# A nanobody against a PilZ domain-containing protein

The nanobody covered a stretch of β-strands and neighboring loops on its target, a PilZ domain-containing protein from a Nitrospirota bacterium. This surface mixed aromatic rings with charged side chains.

Target sequence: MREELRSTSAEEEALMDLRKIPRIRVHFRSFFSTSHQDGEGAVTDLSTKGCKIVSDRLVQPNTELEVWFFLPDHDRPLKVQLAEVRWTWGRDFGLEFLTMRSEDRDRIGQVLQDQEIGPRV

Starting binder: QVQLQESGGGLVQAGGSLRLSCAASGSISSFNWMGWYRQAPGKLRELVAAITRGGRTEYADSVKGRFTISRDNAKNTVYLQMNSLKAEDTAVYYCNALWYSRGGAADYWGQGTQVTVSS

The two are predicted to dock like this:
């Protein structure tokens, strides 16, 4: 049985990056609302669990928000009913998606799958 | 109800120019964001250029210095001036307009206009 705490965090982090859902570079518009303010920004990285947004609006870690994504798939804006700011860096912040309809999570999955078009040979 | 109508696409020789237009009609008189995407066969749709209500512009690296986006708010119309066209610019170009505020968001797409750049 291996130790409960891995001694190779950097190795584990690298393996997660290699095996996890790929972080794809995207350029989607977003609109978000907190209890105190609204903001707009660009989604620059996306996964089924979260995203990175670049915005002129400053937010703080642990802020809860609703967010809309304007995906280029000719369908309605995608709403994440509840997300939480996990980190901030300058004009960038990262969200974790907490509450989302299963159909919307599937729609994000399809966007990510489309980015992997071009089979491995 | 909103409709976006693109025009100005066609066949052009490499090095030539085209001007795309997208006129919006219907119940929305001003959009927060308007822009152009393009999609070539076998590729994902990609952002080409965008302009905000305030006039801030954004361009894909592949078109910087060759393409210019502008908007006429009185006509609710966005333009894409495309100069020094290359074969890799061949694609269907789609107009996209976004409206959003607290309580709602909507996006609108045109049907697309073909741009074909021949050698």
């Amino acid at each position: 049985m291996r130790e409960e705490l891995r001694s190779t965090s950097a190795e584990e982090e690298a393996l997660m990056d290699l095996r996890k859902i790929p972080r794809i570079r995207v350029h989607f518009r977003s609109f978000f609302s907190t209890s105190h303010q609204d903001g707009e920004g660009a989604v620059t990285d996306l996964s089924t669990k979260g995203c990175k947004i670049v915005s002129d609006r400053l937010v703080q870690p642990n802020t809860e928000l609703e967010v809309w994504f304007f995906l280029p798939d000719h369908d309605r804006p995608l709403k994440v009913q509840l997300a939480e700011v996990r980190w901030t860096w300058g004009r960038d912040f990262g969200l974790e998606f907490l509450t989302m309809r299963s159909e919307d999570r599937d729609r994000i999955g399809q966007v990510l799958q489309d980015q992997e078009i071009g089979p491995r040979v | 109800q909103v409709q976006l109508q693109e025009s100005g696409g066609g066949l052009v020789q490499a090095g030539g120019s085209l001007r795309l237009s997208c006129a919006a009609s219907g119940s929305i008189s001003s959009f927060n964001w308007m822009g152009w995407y393009r999609q070539a066969p076998g590729k994902l749709r990609e952002l080409v250029a965008a302009i905000t209500r305030g006039g801030r512009t954004e361009y894909a690296d592949s078109v910087k210095g060759r393409f210019t986006i502008s908007r006429d708010n009185a006509k609710n119309t966005v333009y894409l001036q495309m100069n020094s066209l290359k074969a890799e610019d061949t694609a269907v170009y789609y107009c996209n307009a976004l409206w959003y505020s607290r309580g709602g968001a909507a996006d609108y797409w045109g049907q697309g206009t073909q741009v074909t750049v021949s050698s």

The target's strands displayed Arg29, Phe31, Asp38, Glu40, Trp68 and Phe70, while an adjoining loop carried Pro72, His74, Asp75 and Pro77. Numbering is sequential along each chain and follows no antibody scheme. Every structure and effect described here was computed, not measured.

## CDR3 and the aromatic patch

The first mutant was G103S+D107A. Binder Gly103 had no stable contact, while Asp107 lay against target Phe70 and Pro77. The predicted effect on binding was favorable, and this became the current lead. Ser103 stayed free, Ala107 only grazed the target, and binder Trp109 gained a hydrogen bond to the backbone of target His74. Removing a carboxylate from beside nonpolar rings and target Asp75 may have helped, though neither substitution was tested alone.

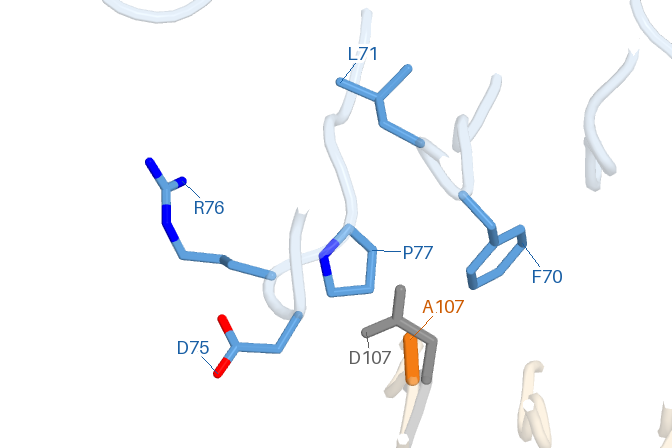
D107A near target Phe70, Asp75 and Pro77, with the old side chain gray, the new one orange and target residues blue. In every panel, a dashed line is a polar contact in that particular model; the text goes by what most predictions agree on, which may be fewer bonds.

Y100D+A105I changed binder Tyr100, which contacted target Phe31, Glu40 and Phe70, and Ala105, nestled against target Trp68, Phe70 and Pro77. Under this pair, predicted affinity moved sharply downward. No reliable pose emerged; a charge replacing the ring, or crowding at position 105, could have been responsible.

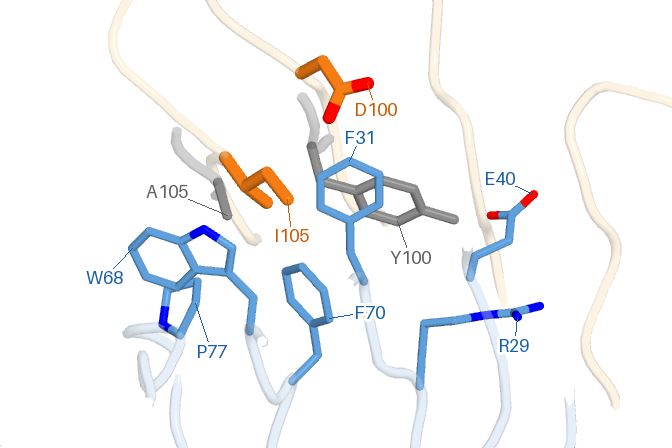
Y100D+A105I overlaid on the earlier pose, near target Phe31, Glu40, Trp68 and Phe70.

## The charged strand residues and their neighbors

In W33D+T52S+R56S, CDR1's Trp33 had rested on target Arg29; in CDR2, Thr52 had brushed that arginine and Arg56 had formed a salt bridge with target Asp56. Computed affinity increased relative to the current lead, and all three substitutions were carried forward. Asp33 formed a salt bridge with Arg29, a plausible benefit despite the like charge of target Glu40 nearby. The new serines made only faint contact.

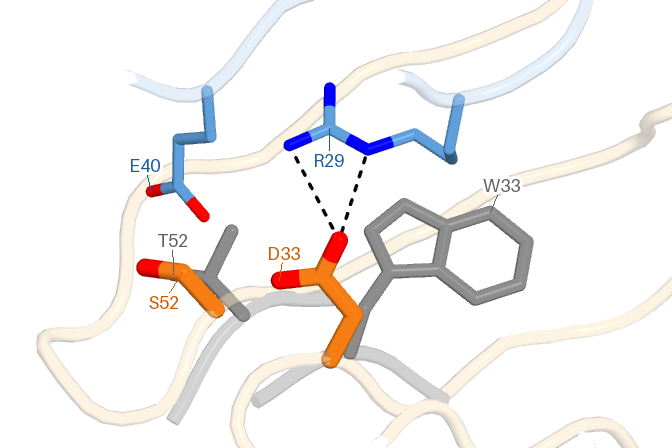
W33D and T52S beside target Arg29 and Glu40.

W99S+G104E altered CDR3 residues that skimmed target Phe70 and Trp68, respectively. With this pair, the modelled association seemed to hold, and the current lead was retained. Ser99 had no lasting contact and Glu104 remained peripheral, suggesting that neither position contributed much.

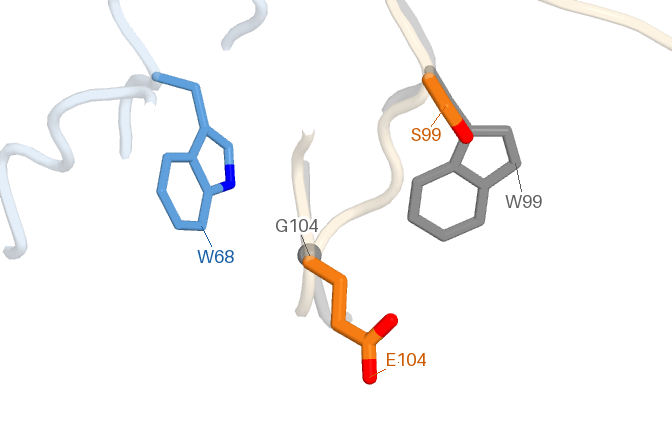
W99S+G104E with target Trp68.

S56R restored arginine where binder Ser56 hardly reached target Asp56. It left the predicted hold on the target about as it was, and Ser56 stayed. Arg56 formed salt bridges with target Glu40 and Asp56, but such pairs may only repay the cost of shedding water and immobilizing a long side chain.

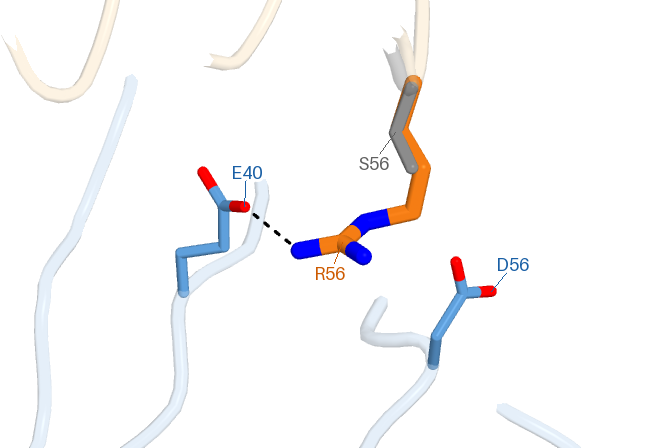
S56R beside target Glu40 and Asp56.

L98M+Y100W replaced binder Leu98, seated against target Arg29 and Phe70, and Tyr100, which touched target Phe31 and Phe70 and hydrogen-bonded to Glu40. The computed effect on binding was detrimental. Met98 kept the same partners, while Trp100 spread onto Arg29 without that hydrogen bond. The new shapes may have shifted the binder, since its Trp109 also lost the bond to target His74.

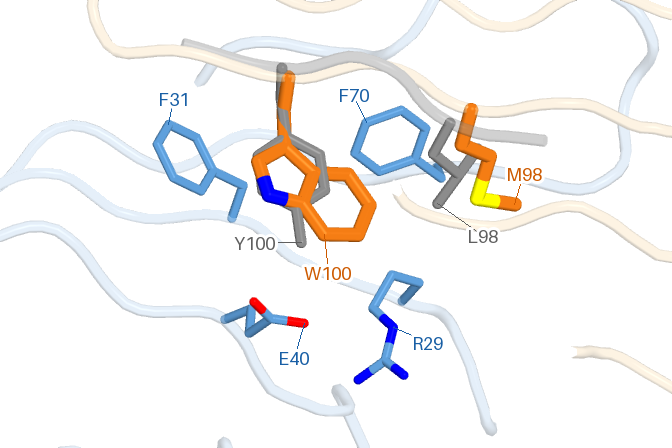
L98M+Y100W among target Arg29, Phe31, Glu40 and Phe70.

E58Y+A105S involved CDR2's Glu58, which hydrogen-bonded to target His27 and paired with Arg29, and CDR3's Ala105 on the aromatic patch. Under these substitutions, expected affinity dropped steeply. Tyr58 still leaned on His27 but made neither polar interaction, and Ser105 scarcely met the patch. Either the lost charge or a hydroxyl in a nonpolar niche could explain this.

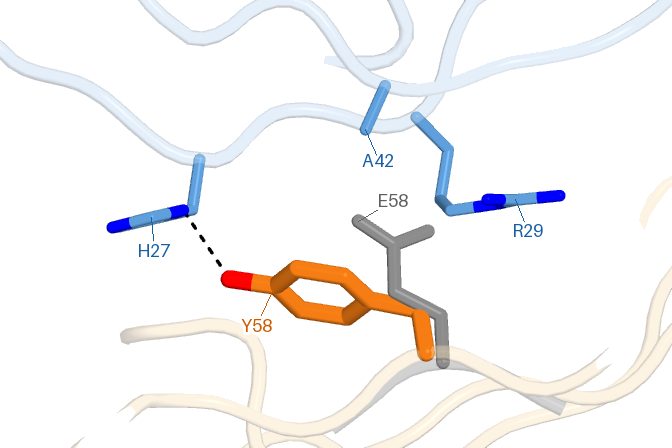
E58Y near target His27, Arg29 and Ala42.

S52T returned threonine to a site where binder Ser52 lightly touched target Glu40. Predicted affinity increased, making this mutant the current lead. Thr52 packed against Glu40, probably helped by its extra methyl group. Binder Asp33 no longer sat close to that acid, which may have eased repulsion, although binder Tyr100 lost its hydrogen bond to it.

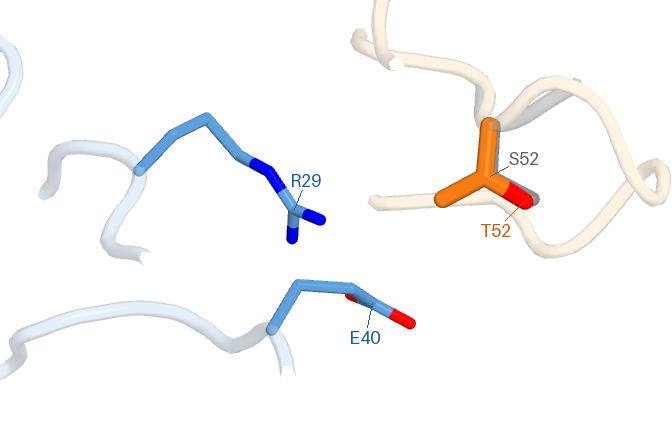
S52T beside target Arg29 and Glu40.

D33S+E58D+L98V changed the binder's salt bridge partner for target Arg29, its hydrogen-bond partner for target His27, and the leucine against target Arg29 and Phe70. With these, the modelled association seemed to deteriorate. Asp58 kept His27 and paired with Arg29, whereas Ser33 and Val98 left Arg29 for target Phe31. The replacement bridge apparently did not make up for the other changes.

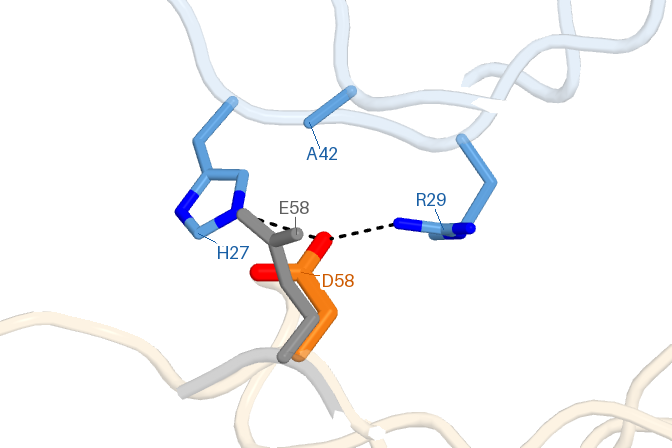
E58D near target His27, Arg29 and Ala42.

D33S+L98I+G104D again altered binder Asp33 and Leu98 around target Arg29, along with Gly104 at the edge of target Trp68. It left the predicted hold much looser. Ile98 retained leucine's partners and Asp104 remained marginal, but the salt bridge from position 33 disappeared, a likely cost. Binder Arg102 also lost packing against target Ser33 and Asp38.

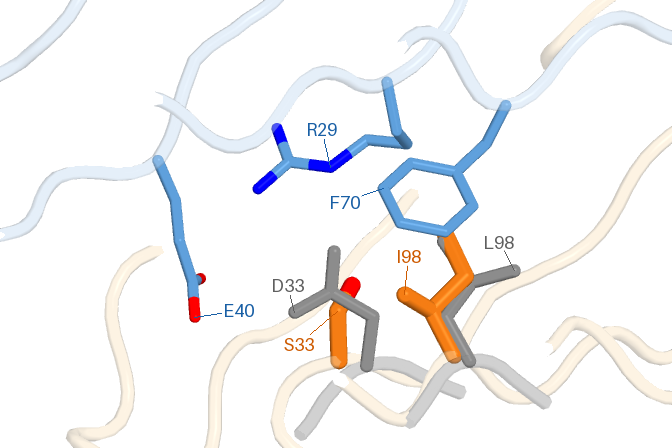
D33S and L98I with target Arg29, Glu40 and Phe70.

## CDR3 across the strands

L98Y+R102N+A106V changed binder Leu98, on target Arg29 and Phe70; Ala106, which grazed target Phe70 and Pro77; and Arg102, which lay on target Ser33, bonded to the Thr34 backbone and formed a salt bridge with Asp38. Computed affinity decreased greatly against the current lead. There was no dependable pose to inspect, but short, neutral asparagine could not have reproduced that bridge.

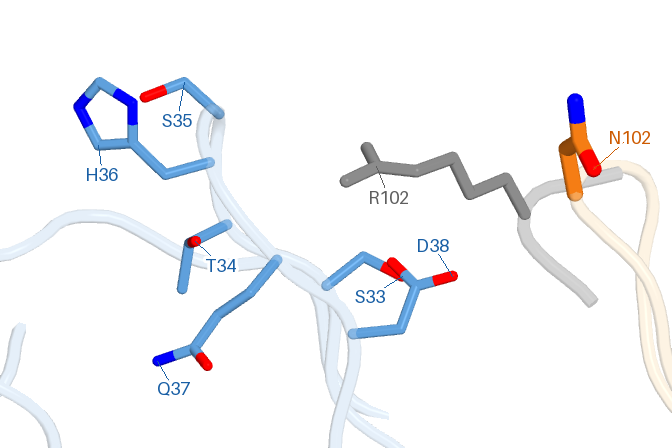
R102N overlaid on the earlier pose, beside target Ser33 through Asp38.

S101R replaced a binder serine in glancing contact with target Phe31 and Trp68. Under this substitution, predicted affinity hardly moved, and Ser101 was kept. Arginine touched the same rings just as lightly, perhaps extending into solvent.

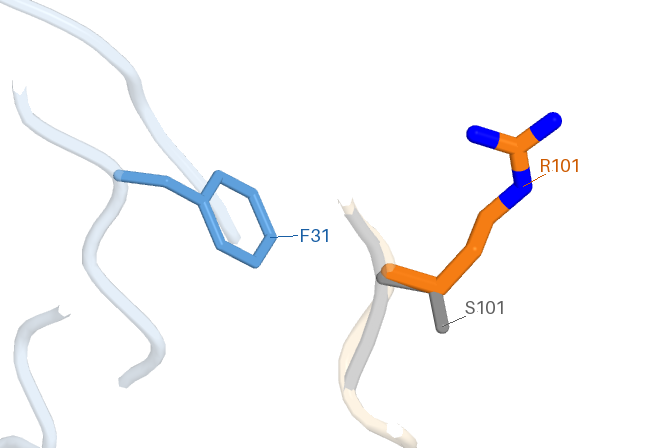
S101R near target Phe31.

S101W+R102L+A107I changed that serine, the binder arginine paired with target Asp38, and binder Ala107, which by then rested on target Asp75. Expected affinity decreased severely, and no trustworthy pose was found. Both mutants lacking Arg102 thus fared badly, which suggested a role for it, though added bulk elsewhere could also have been responsible.

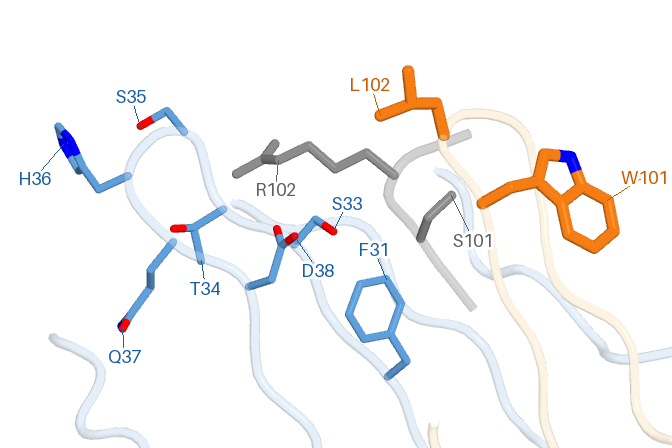
S101W and R102L overlaid on the earlier pose, near target Phe31 and Ser33 through Asp38.

L98Y alone replaced the binder leucine against target Arg29 and Phe70. With it, the modelled association seemed to deteriorate greatly. Tyrosine kept both partners, so the contacts did not explain the loss; its rigid ring may have fitted poorly. This substitution might therefore have sufficed to undermine L98Y+R102N+A106V.

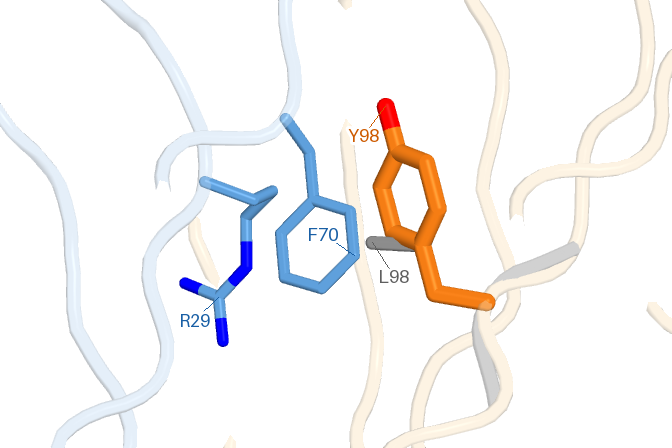
L98Y with target Arg29 and Phe70.

Y100L removed the binder ring lying on target Phe31 and Phe70. It left the predicted hold looser than the current lead's. Leu100 contacted target Phe31, Asp38 and Trp68 but not Phe70, and binder Arg102 lost its bond to target Thr34. A flat ring probably spanned the phenylalanines better.

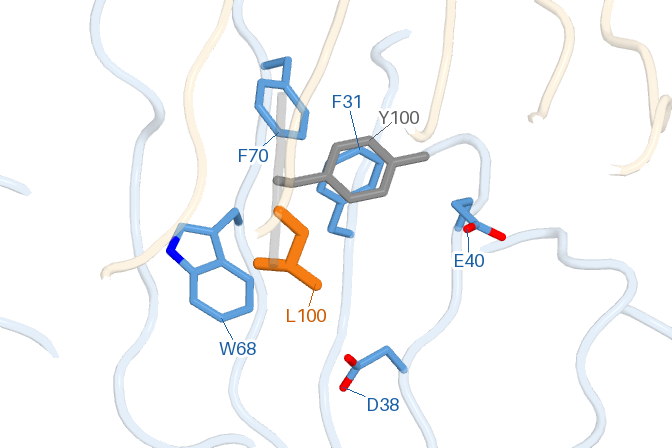
Y100L among target Phe31, Asp38, Trp68 and Phe70.

## CDR1 and CDR2 around target Arg29

A50G removed a binder methyl group that touched target Arg29. The predicted effect on binding was detrimental. Gly50 made no persistent contact, and binder Glu58 lost packing against target His27. A small gap or a more flexible backbone was the likely cause.

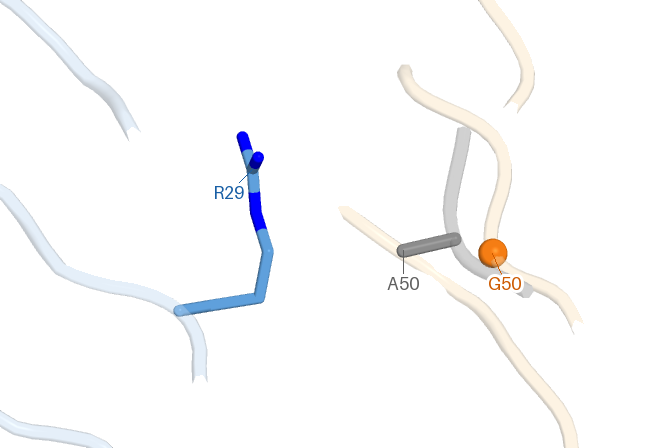
A50G beside target Arg29.

D33P+T52F+L98V replaced binder Asp33, paired with target Arg29; Thr52, against target Glu40; and Leu98, against target Arg29 and Phe70. Under this combination, computed affinity moved far downward. The pose was uncertain, leaving lost charge, proline's backbone constraint and altered packing as possible causes.

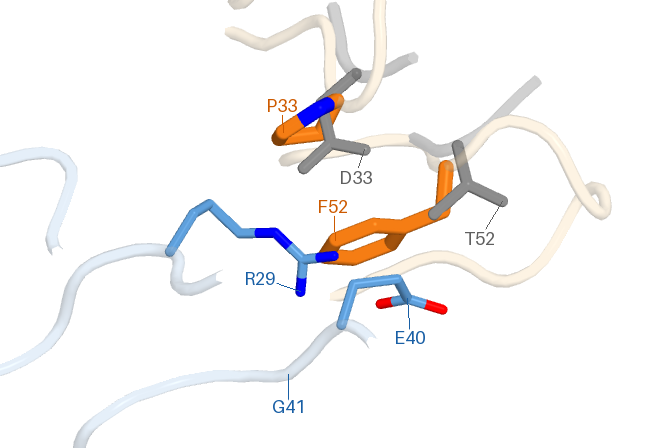
D33P and T52F overlaid on the earlier pose, near target Arg29, Glu40 and Gly41.

## The whole interface

The best design was the lead obtained with S52T. It differed from the start by W33D+R56S+G103S+D107A and was predicted to bind far better, with a confidently modelled interface.

Final binder: QVQLQESGGGLVQAGGSLRLSCAASGSISSFNDMGWYRQAPGKLRELVAAITRGGSTEYADSVKGRFTISRDNAKNTVYLQMNSLKAEDTAVYYCNALWYSRSGAAAYWGQGTQVTVSS

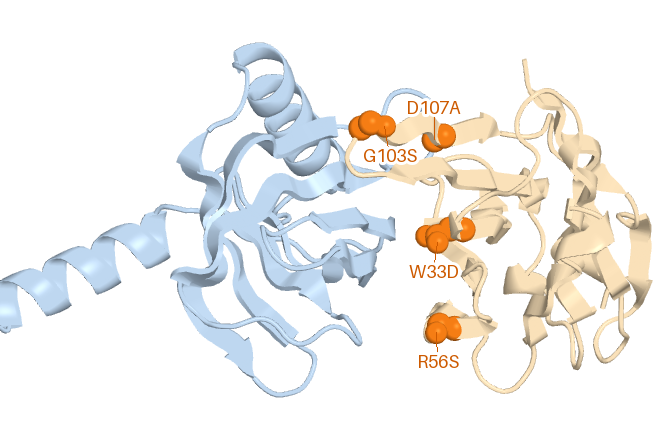
The final complex, with the target pale blue, the binder pale orange and side chains that differ from the start as orange spheres.

Around target His27, Arg29 and Glu40, the predictions favored binder Ala50 over glycine and Thr52 over serine. They also favored Asp33 and Glu58, though these acids changed only alongside other residues. On the aromatic patch, they preferred aliphatic Leu98 and aromatic Tyr100, with combined substitutions pointing to small, nonpolar side chains at binder positions 105 and 107. Binder Arg102 supplied a positive charge for target Asp38, and framework Tyr37 and Trp109 covered the target's Pro72 loop.

Binder positions 56, 99, 101 and 104 tolerated some change without predicted gain. The predictions argued against tyrosine at 98, leucine at 100 and glycine at 50 and, less directly, against removing the charges at 33, 58 and 102.